A nanobody against a RelE/ParE family toxin

The starting design was a 123-residue nanobody (VHH) modelled against a type II toxin-antitoxin system RelE/ParE family toxin from Lactobacillaceae. It sat across the toxin's N-terminal strand and a neighbouring helix.

Target sequence: MVNINKELIQKELNKLKQKDNKEYQQIERLIFALSLRGRDLNRPQAASLRDDIYELRPKKHRVLYTFLGDDVVLLSICIKSGSKVSSKDFELALKRKKNILF

Starting nanobody sequence: QVQLQESGGGLVQAGDSLRLSCAASGRGASDYYMGWFRQAPGKEREFVAASYWGTSYADSVKGRFTISRNNAKNTVYLQMNSLKPEDTAVYYCVAFKYTLGFSSSFVTIEYYWGQGTQVTVSS

This is the structural model for those sequences.
Amino acid sequence: MVNINKELIQKELNKLKQKDNKEYQQIERLIFALSLRGRDLNRPQAASLRDDIYELRPKKHRVLYTFLGDDVVLLSICIKSGSKVSSKDFELALKRKKNILF
Amino acid sequence: QVQLQESGGGLVQAGDSLRLSCAASGRGASDYYMGWFRQAPGKEREFVAASYWGTSYADSVKGRFTISRNNAKNTVYLQMNSLKPEDTAVYYCVAFKYTLGFSSSFVTIEYYWGQGTQVTVSS
Repeated sequence: MVNINKELIQKELNKLKQKDNKEYQQIERLIFALSLRGRDLNRPQAASLRDDIYELRPKKHRVLYTFLGDDVVLLSICIKSGSKVSSKDFELALKRKKNILF
Repeated sequence: QVQLQESGGGLVQAGDSLRLSCAASGRGASDYYMGWFRQAPGKEREFVAASYWGTSYADSVKGRFTISRNNAKNTVYLQMNSLKPEDTAVYYCVAFKYTLGFSSSFVTIEYYWGQGTQVTVSS
């Protein structure tokens, strides 16, 4: 079990709750599953990307996250676009990950 | 405080079945979700199954293990079929719920562990 920090994406989550509550609820269920299972969470709910960055897999979005000891930090949320997270969306998550290490 | 009492462990042969039970008691016990973790000798405690607003299983036990809950008794069950030697472990019941920190942006799990029950599967 792991603690989850949503601060970096909380504004986006609040907007999504208003815009598309069904998608928001699915994301919250995935965050709960992640808090329970940690690194054991796998497809179809989550997947590993690279550089110790992972994705939660709701219907319309991807939520990028990383581990910091026994904690999880949610790094970014992006719209699902094809089969892969775009280079631009991944680089935002990677930039934010580097910032929490310092 | 929530107290957990596991039962149903034992020594069985490969291919056998066992049913684990865990009863939760104490203040607010009905407010907790319940699940099972296990720890094999020399390994870290790993997730097995949980009952919350659905069910969730580790890949290694899908199709063989079934979690169920009797809410009136605050009791969770783990039906373990087609047991393999690699299922040998101490099985821990867990009661857990989602707790928010000082701001809604922090998620913590409040949890209580049982004492564990030994399951041994011989070949």

Numbering is sequential along each chain and follows no antibody scheme. CDR3 ran alongside the target's N-terminal segment, with the backbones of binder S105 and V107 hydrogen-bonded to those of target K6 and I4. Target M1 lay among binder F37, V94, F96, I109, Y111 and W113. On the helix, target F32 and L36 were covered by binder aromatics, including Y33, F47, Y52, W53, F96 and Y98, while binder S56 hydrogen-bonded to target R37.

All structures and effects on binding described here were computed, and none was measured in an experiment. Each design was made by mutating the running best nanobody, initially the starting design.

1. S105P/T108R changed two CDR3 residues. Besides its backbone bond to target K6, S105 had rested against E7 and hydrogen-bonded to Q10, while T108 had only grazed target N3. The design ranked higher, and both mutations were carried forward. Proline kept the K6 and E7 contacts but lost the bond to Q10, and arginine still only grazed N3. Proline may have steadied the loop in a shape suited to backbone pairing, although neither mutation was tested alone.

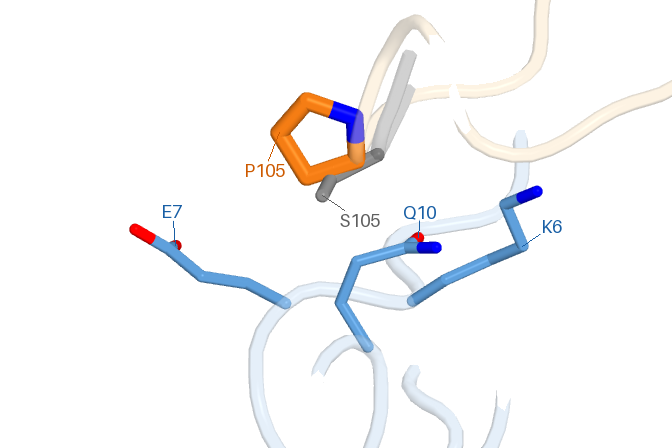
S105P beside target K6, E7 and Q10, with the old side chain in gray, the new one in orange and target residues in blue. Each close-up shows one of several predicted models, with close polar atoms joined by dashes; the description keeps to bonds found in a majority of the models.

2. F96L/I109W shrank one CDR3 hydrophobic residue and enlarged another. F96 had packed against target M1, F32 and L36, and I109 against target M1 and S35. This pair ranked far lower than the running best. No reliable pose emerged, so there were no new contacts to read. A gap left by leucine or crowding by tryptophan could each have disturbed this nonpolar patch.

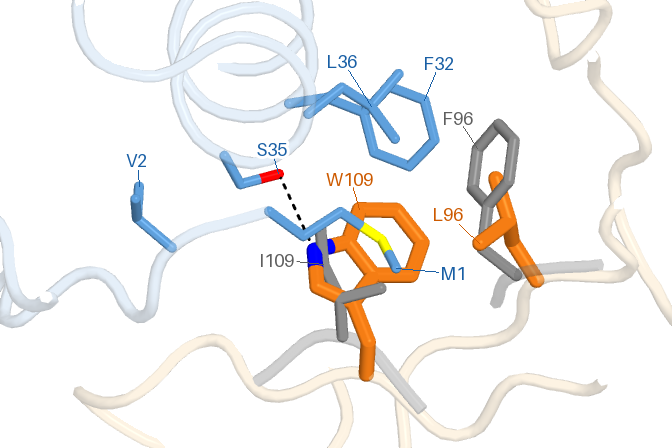
F96L and I109W with target M1, V2, F32, S35 and L36.

3. S56T/G101L added a methyl group to the CDR2 serine that bonded to target R37, and put a side chain on a CDR3 glycine with no lasting target contact. It ranked far lower, and the nanobody could not be placed with confidence. Threonine retains a hydroxyl, so one possibility is that the loop needed glycine's backbone freedom, but the two effects could not be separated.

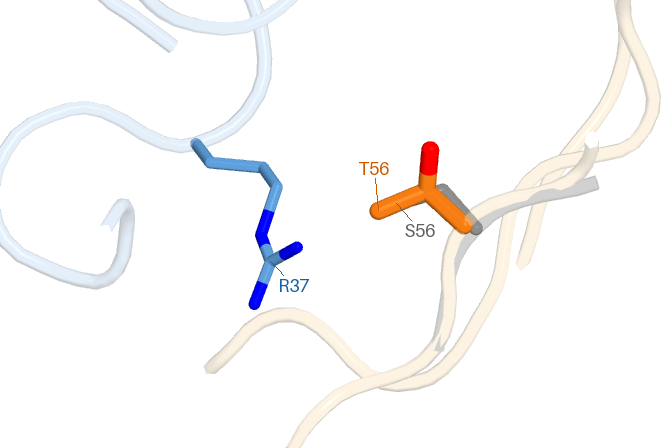
S56T near target R37, with the variant laid onto the earlier design's pose.

4. Y33R/Y52D put charges in place of tyrosines in CDR1 and CDR2, both of which had leaned on target F32. The result ranked far lower and had no dependable pose. Replacing aromatic surface with charged groups beside a hydrophobic helix face probably cost packing and made that surface harder to bury.

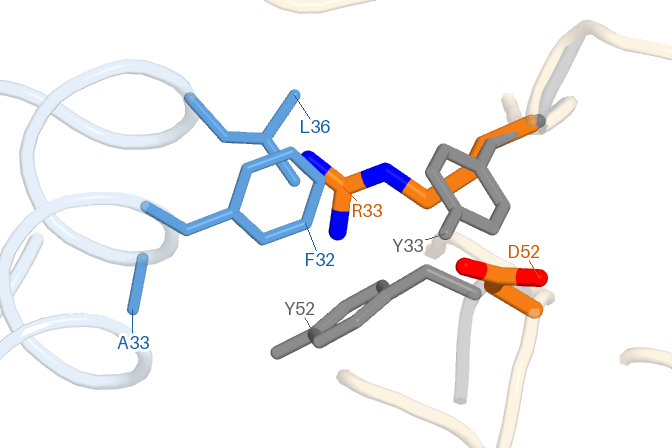
Y33R and Y52D superimposed on the earlier pose, with target F32, A33 and L36.

5. F96L/P105L introduced leucine at two sites. F96 had contacted target M1, F32 and L36, while P105 had held the backbone bond to target K6 and touched E7. The design ranked far lower, with no convincing complex. It shared F96L with design 2, which cast suspicion on losing that ring, though removing the proline could have been enough.

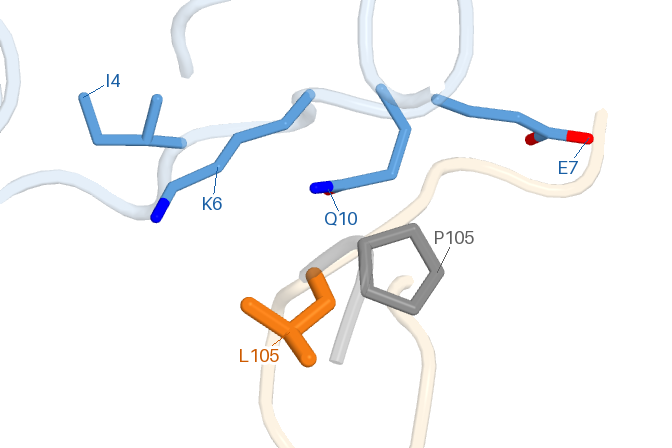
P105L with target I4, K6, E7 and Q10.

6. S104T/F106L altered the residues on either side of the proline. S104 had brushed target K6 and Q10, and F106 had lain over target N5 and E7. It too ranked far lower, and its placement was uncertain. Leucine may have covered the strand less well than a flat ring, or the branched threonine may have strained the loop.

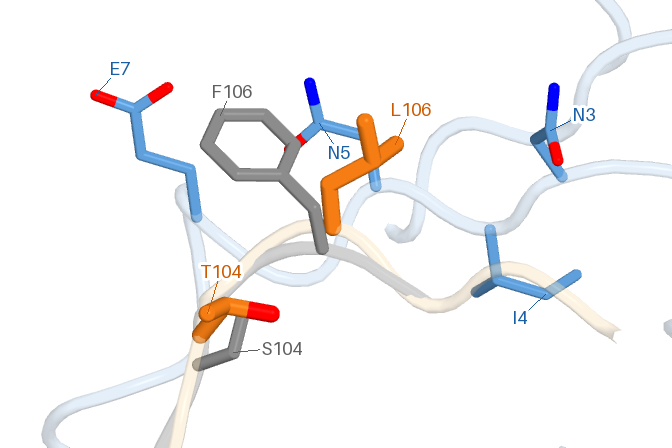
S104T and F106L with target N3, I4, N5 and E7.

7. Y98F removed the hydroxyl from a CDR3 ring that packed against target F32. This ranked higher and became the running best, now S105P/T108R/Y98F. F98 stayed on F32 and also reached target S35. Nearby, binder I109 gained a backbone hydrogen bond to target N3 and left S35, while binder F96 lost touch with target M1. A plain ring probably settled more easily against the helix, having no hydroxyl to keep solvated.

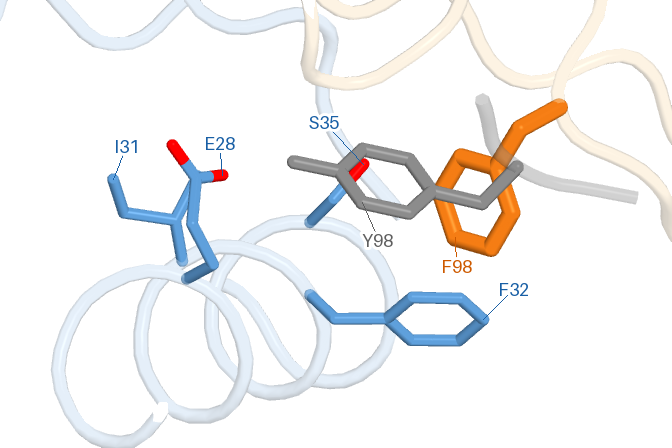
Y98F with target E28, I31, F32 and S35.

8. P105K placed a long, flexible, positive side chain where proline had paired with the backbone of target K6 and touched E7. It ranked far lower and yielded no trustworthy pose. Any attraction to E7 was apparently insufficient. Serine and proline had both supported a defined complex, unlike the leucine and lysine designs, suggesting that the site preferred a compact residue. Repulsion from target K6 may have added to lysine's cost.

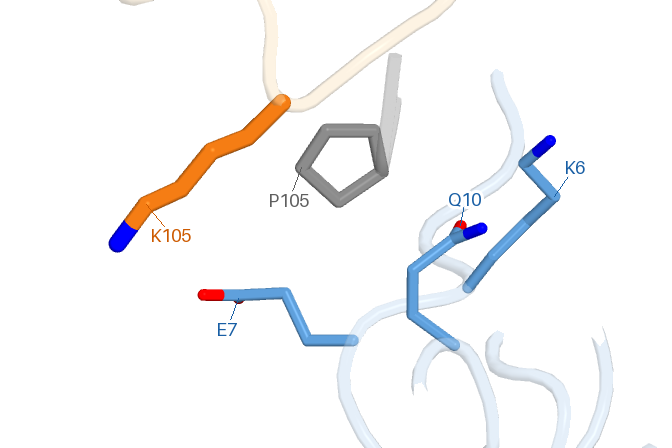
P105K laid onto the earlier pose, near target K6, E7 and Q10.

9. I109F substituted a ring for the isoleucine that touched target M1 and made a backbone hydrogen bond to N3. The design ranked lower. Phenylalanine reached target M1, F32, S35 and L36, but the N3 bond disappeared. Binder F96 regained M1, whereas binder Y52, V94 and F98 lost their contacts with L36, M1 and S35, respectively. The larger residue seemed to win its contacts by displacing its neighbours.

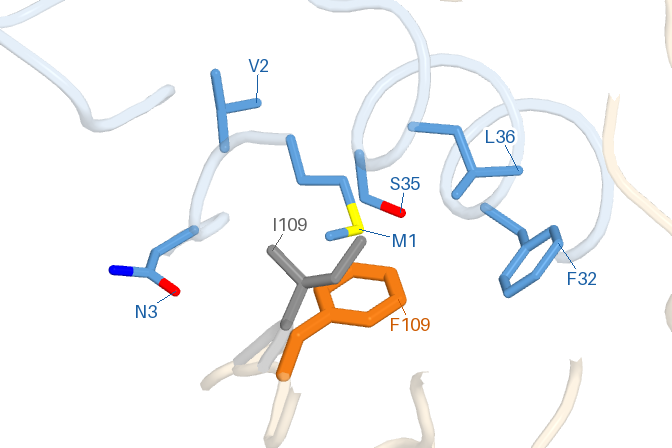
I109F with target M1, V2, N3, F32, S35 and L36.

10. I109T made the same isoleucine, next to target M1 and N3, smaller and polar while keeping its branched shape. It ranked far lower, and no pose could be assigned with confidence. Threonine probably supplied too little nonpolar surface for the methionine. Together with the aromatic replacements, this pointed to a hydrophobic space of about isoleucine's size.

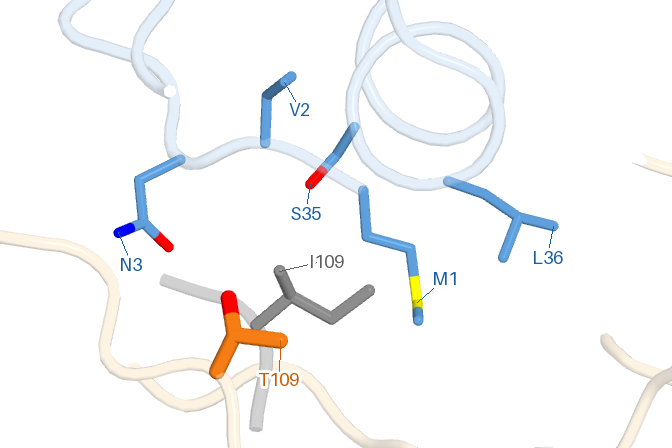
I109T superimposed on the earlier pose, with target M1, V2, N3, S35 and L36.

11. V107D/Y111F changed a valine that paired with the backbone of target I4 and packed against I4 and K6, along with a tyrosine resting on target M1. The combination ranked far lower, leaving no reliable structure. Aspartate was the likelier cause, since it favors strands poorly and would bring a charge against I4, but Y111F was not tested separately.

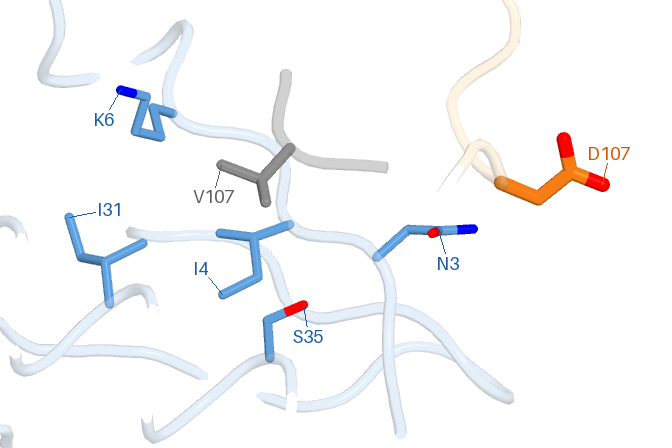
V107D laid onto the earlier pose, with target N3, I4, K6, I31 and S35.

12. F102Y/F106W enlarged two CDR3 aromatics. Binder F102 had touched target E28 and made a backbone hydrogen bond to K6, and F106 had covered target N5 and E7. This design ranked lower. Y102 lay against target N14 instead, and W106 against target N3, I4, N5 and D71. Some contacts formed elsewhere, but binder F47 and Y52 both left target L36, and F47 lost a backbone hydrogen bond to target D40. The added bulk appeared to shift the nanobody at the expense of its fit on the helix.

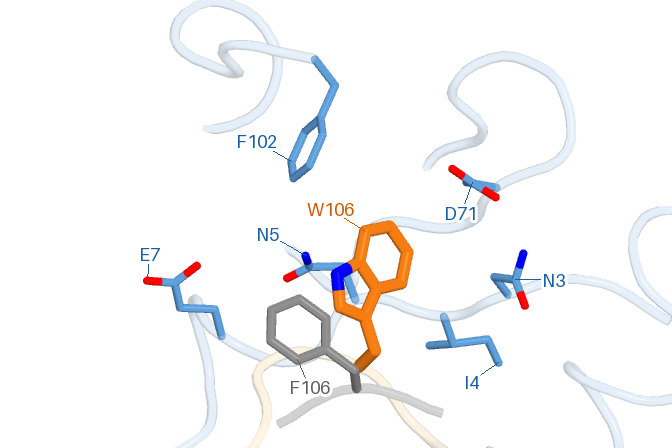
F106W with the target's N3, I4, N5, E7, D71 and F102.

13. S104G removed the side chain from a serine that, in the running best, made a backbone hydrogen bond to target K6. It ranked far lower. Yet glycine kept that bond, and binder F96 regained target M1, so the contacts did not explain the drop. A more flexible loop is one possible reason.

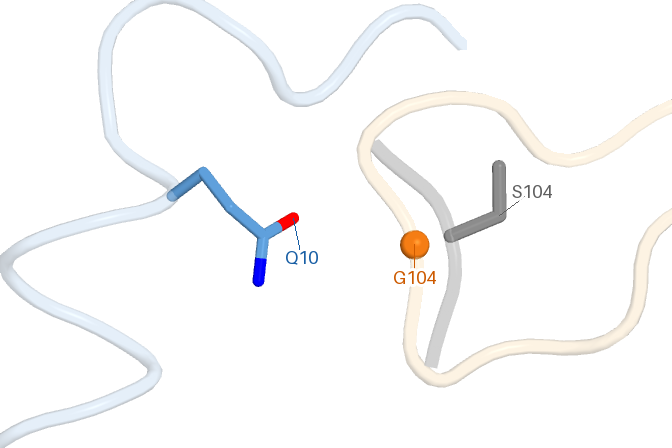
S104G with target Q10.

14. S104Y put a large ring on the same residue, whose contact had been the backbone bond to target K6. The design ranked far lower and gave no credible pose. With glycine, tyrosine and, in a pair, threonine all faring poorly, the loop may have needed a residue that was small and unbranched but less flexible than glycine.

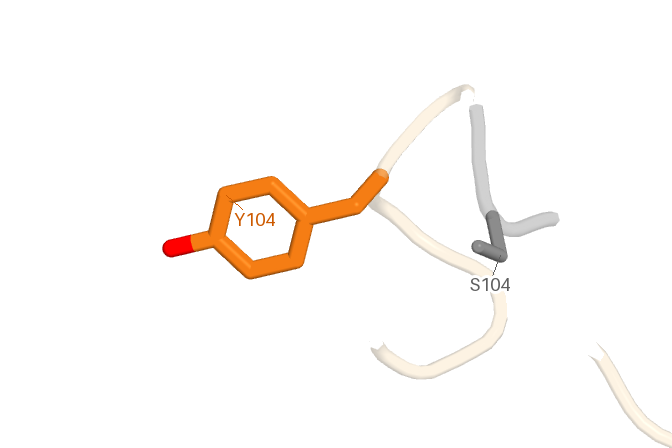
S104Y, with no target residue close enough to be drawn.

15. S56D placed a carboxylate in CDR2, where the serine by now made only glancing contact with target R37. It ranked higher and joined the mutations in the running best. D56 formed a salt bridge with R37. Elsewhere, binder G101 gained a backbone hydrogen bond to target K6 and binder V107 reached target F32, while binder F98 left target S35. Charge pairing was the likely benefit, turning a marginal contact at the end of the helix into a well-defined one.

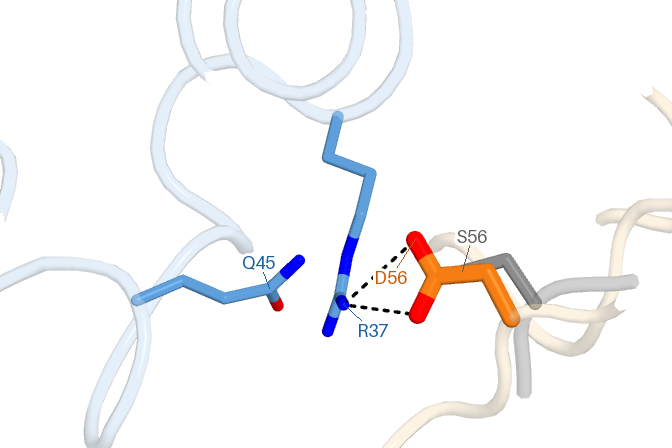
S56D with target R37 and Q45.

16. D59Q/F106Y neutralized a CDR2 aspartate that skimmed target N42 and R43, and added a hydroxyl to the ring lying over target N5 and E7. The pair ranked far lower. Q59 only brushed target R37 and D40, and Y106 moved onto target N3, I4 and N5. Binder L100 gained target E28, but binder F47 and R108 lost their packing against target D40 and N3. The ring's shift resembled that in design 12, though losing a negative charge near R43 may also have mattered.

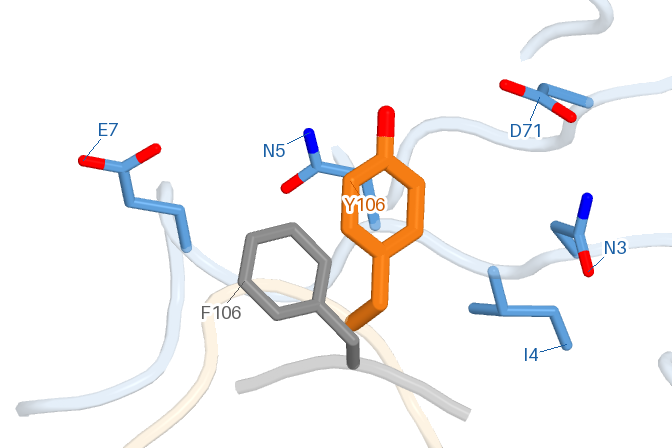
F106Y with target N3, I4, N5, E7 and D71.

17. Y111W enlarged one of the aromatics resting against target M1. It ranked far lower than the running best. Tryptophan still touched M1 and no other contact changed, leaving no evident explanation. The broader indole may have fitted less well among the binder residues around the methionine.

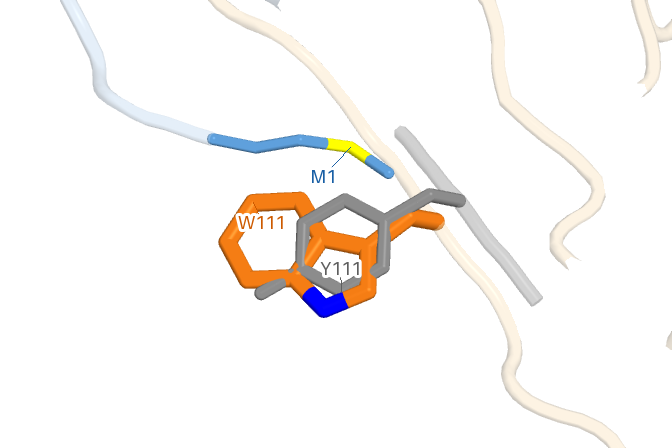
Y111W with target M1.

18. V107A trimmed the valine that paired with the backbone of target I4 and packed against I4, K6 and F32. The design ranked lower. Alanine kept the backbone bond and the I4 packing but no longer reached K6 or F32. Binder Y33 and Y52 picked up F32 and binder D59 bonded to target N42, while binder F47, F106 and R108 each lost a contact. Valine's nonpolar branches probably bridged the target's strand and helix, which neither alanine nor aspartate would do well.

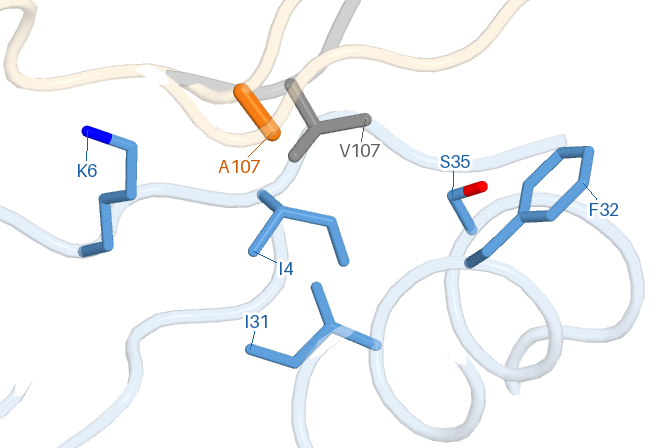
V107A with target I4, K6, I31, F32 and S35.

19. A50M lengthened a CDR2 side chain that had only just reached target L36. It ranked far lower, and the complex could not be modelled with confidence. The light contact need not have meant spare room: binder aromatics already surrounded L36, and methionine probably crowded them.

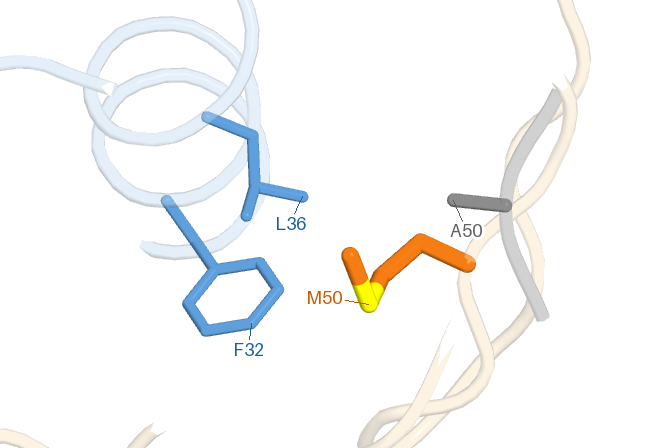
A50M with target F32 and L36.

The overall best was design 15, which carried S56D/Y98F/S105P/T108R. It ranked far higher than the starting design, and its interface was predicted with confidence.

Final nanobody sequence: QVQLQESGGGLVQAGDSLRLSCAASGRGASDYYMGWFRQAPGKEREFVAASYWGTDYADSVKGRFTISRNNAKNTVYLQMNSLKPEDTAVYYCVAFKFTLGFSSPFVRIEYYWGQGTQVTVSS

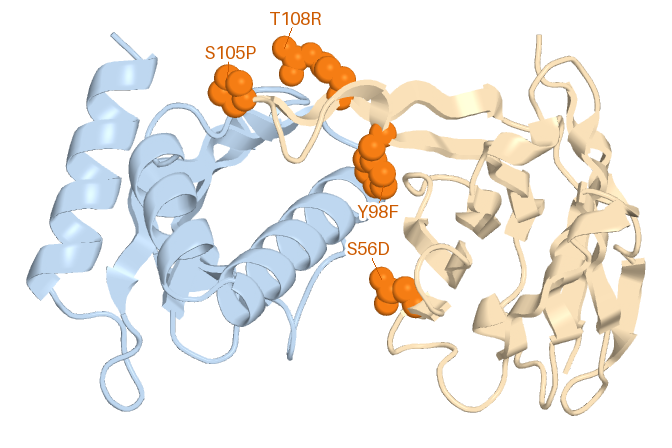
The whole final complex, with the target in pale blue, the binder in pale orange and the side chains that differ from the start as orange spheres.

Against this target, the predictions favored a binder that paired its CDR3 backbone with the N-terminal segment while covering the hydrophobic face of the helix. Along that segment, the preferred binder residues were serine at 104, a compact proline at 105, phenylalanine at 106 over target N5 and E7, and a branched, nonpolar valine at 107 between target I4 and F32. Binder R108 lay against target N3, but its contribution, like that of F106, was never isolated.

Around target M1, the predictions favored binder V94, I109, Y111 and W113, with a medium-sized aliphatic residue at 109 and tyrosine over tryptophan at 111. Target F32 and L36 were covered by binder aromatics at 37, 47, 52, 53, 96, 98 and 102, with phenylalanine preferred to tyrosine at 98. At the edge of this patch, an aspartate at binder position 56 suited target R37.

The changes to avoid, on these predictions, were extra bulk at binder positions 50, 104, 109 and 111, a long side chain at 105, glycine at 104, and smaller or polar residues in the hydrophobic contacts at 107 and 109. Designs that put charges against the nonpolar patch also ranked far lower. Reaching more target residues did not by itself improve predicted binding, and the gains came from modest changes that preserved the existing fit.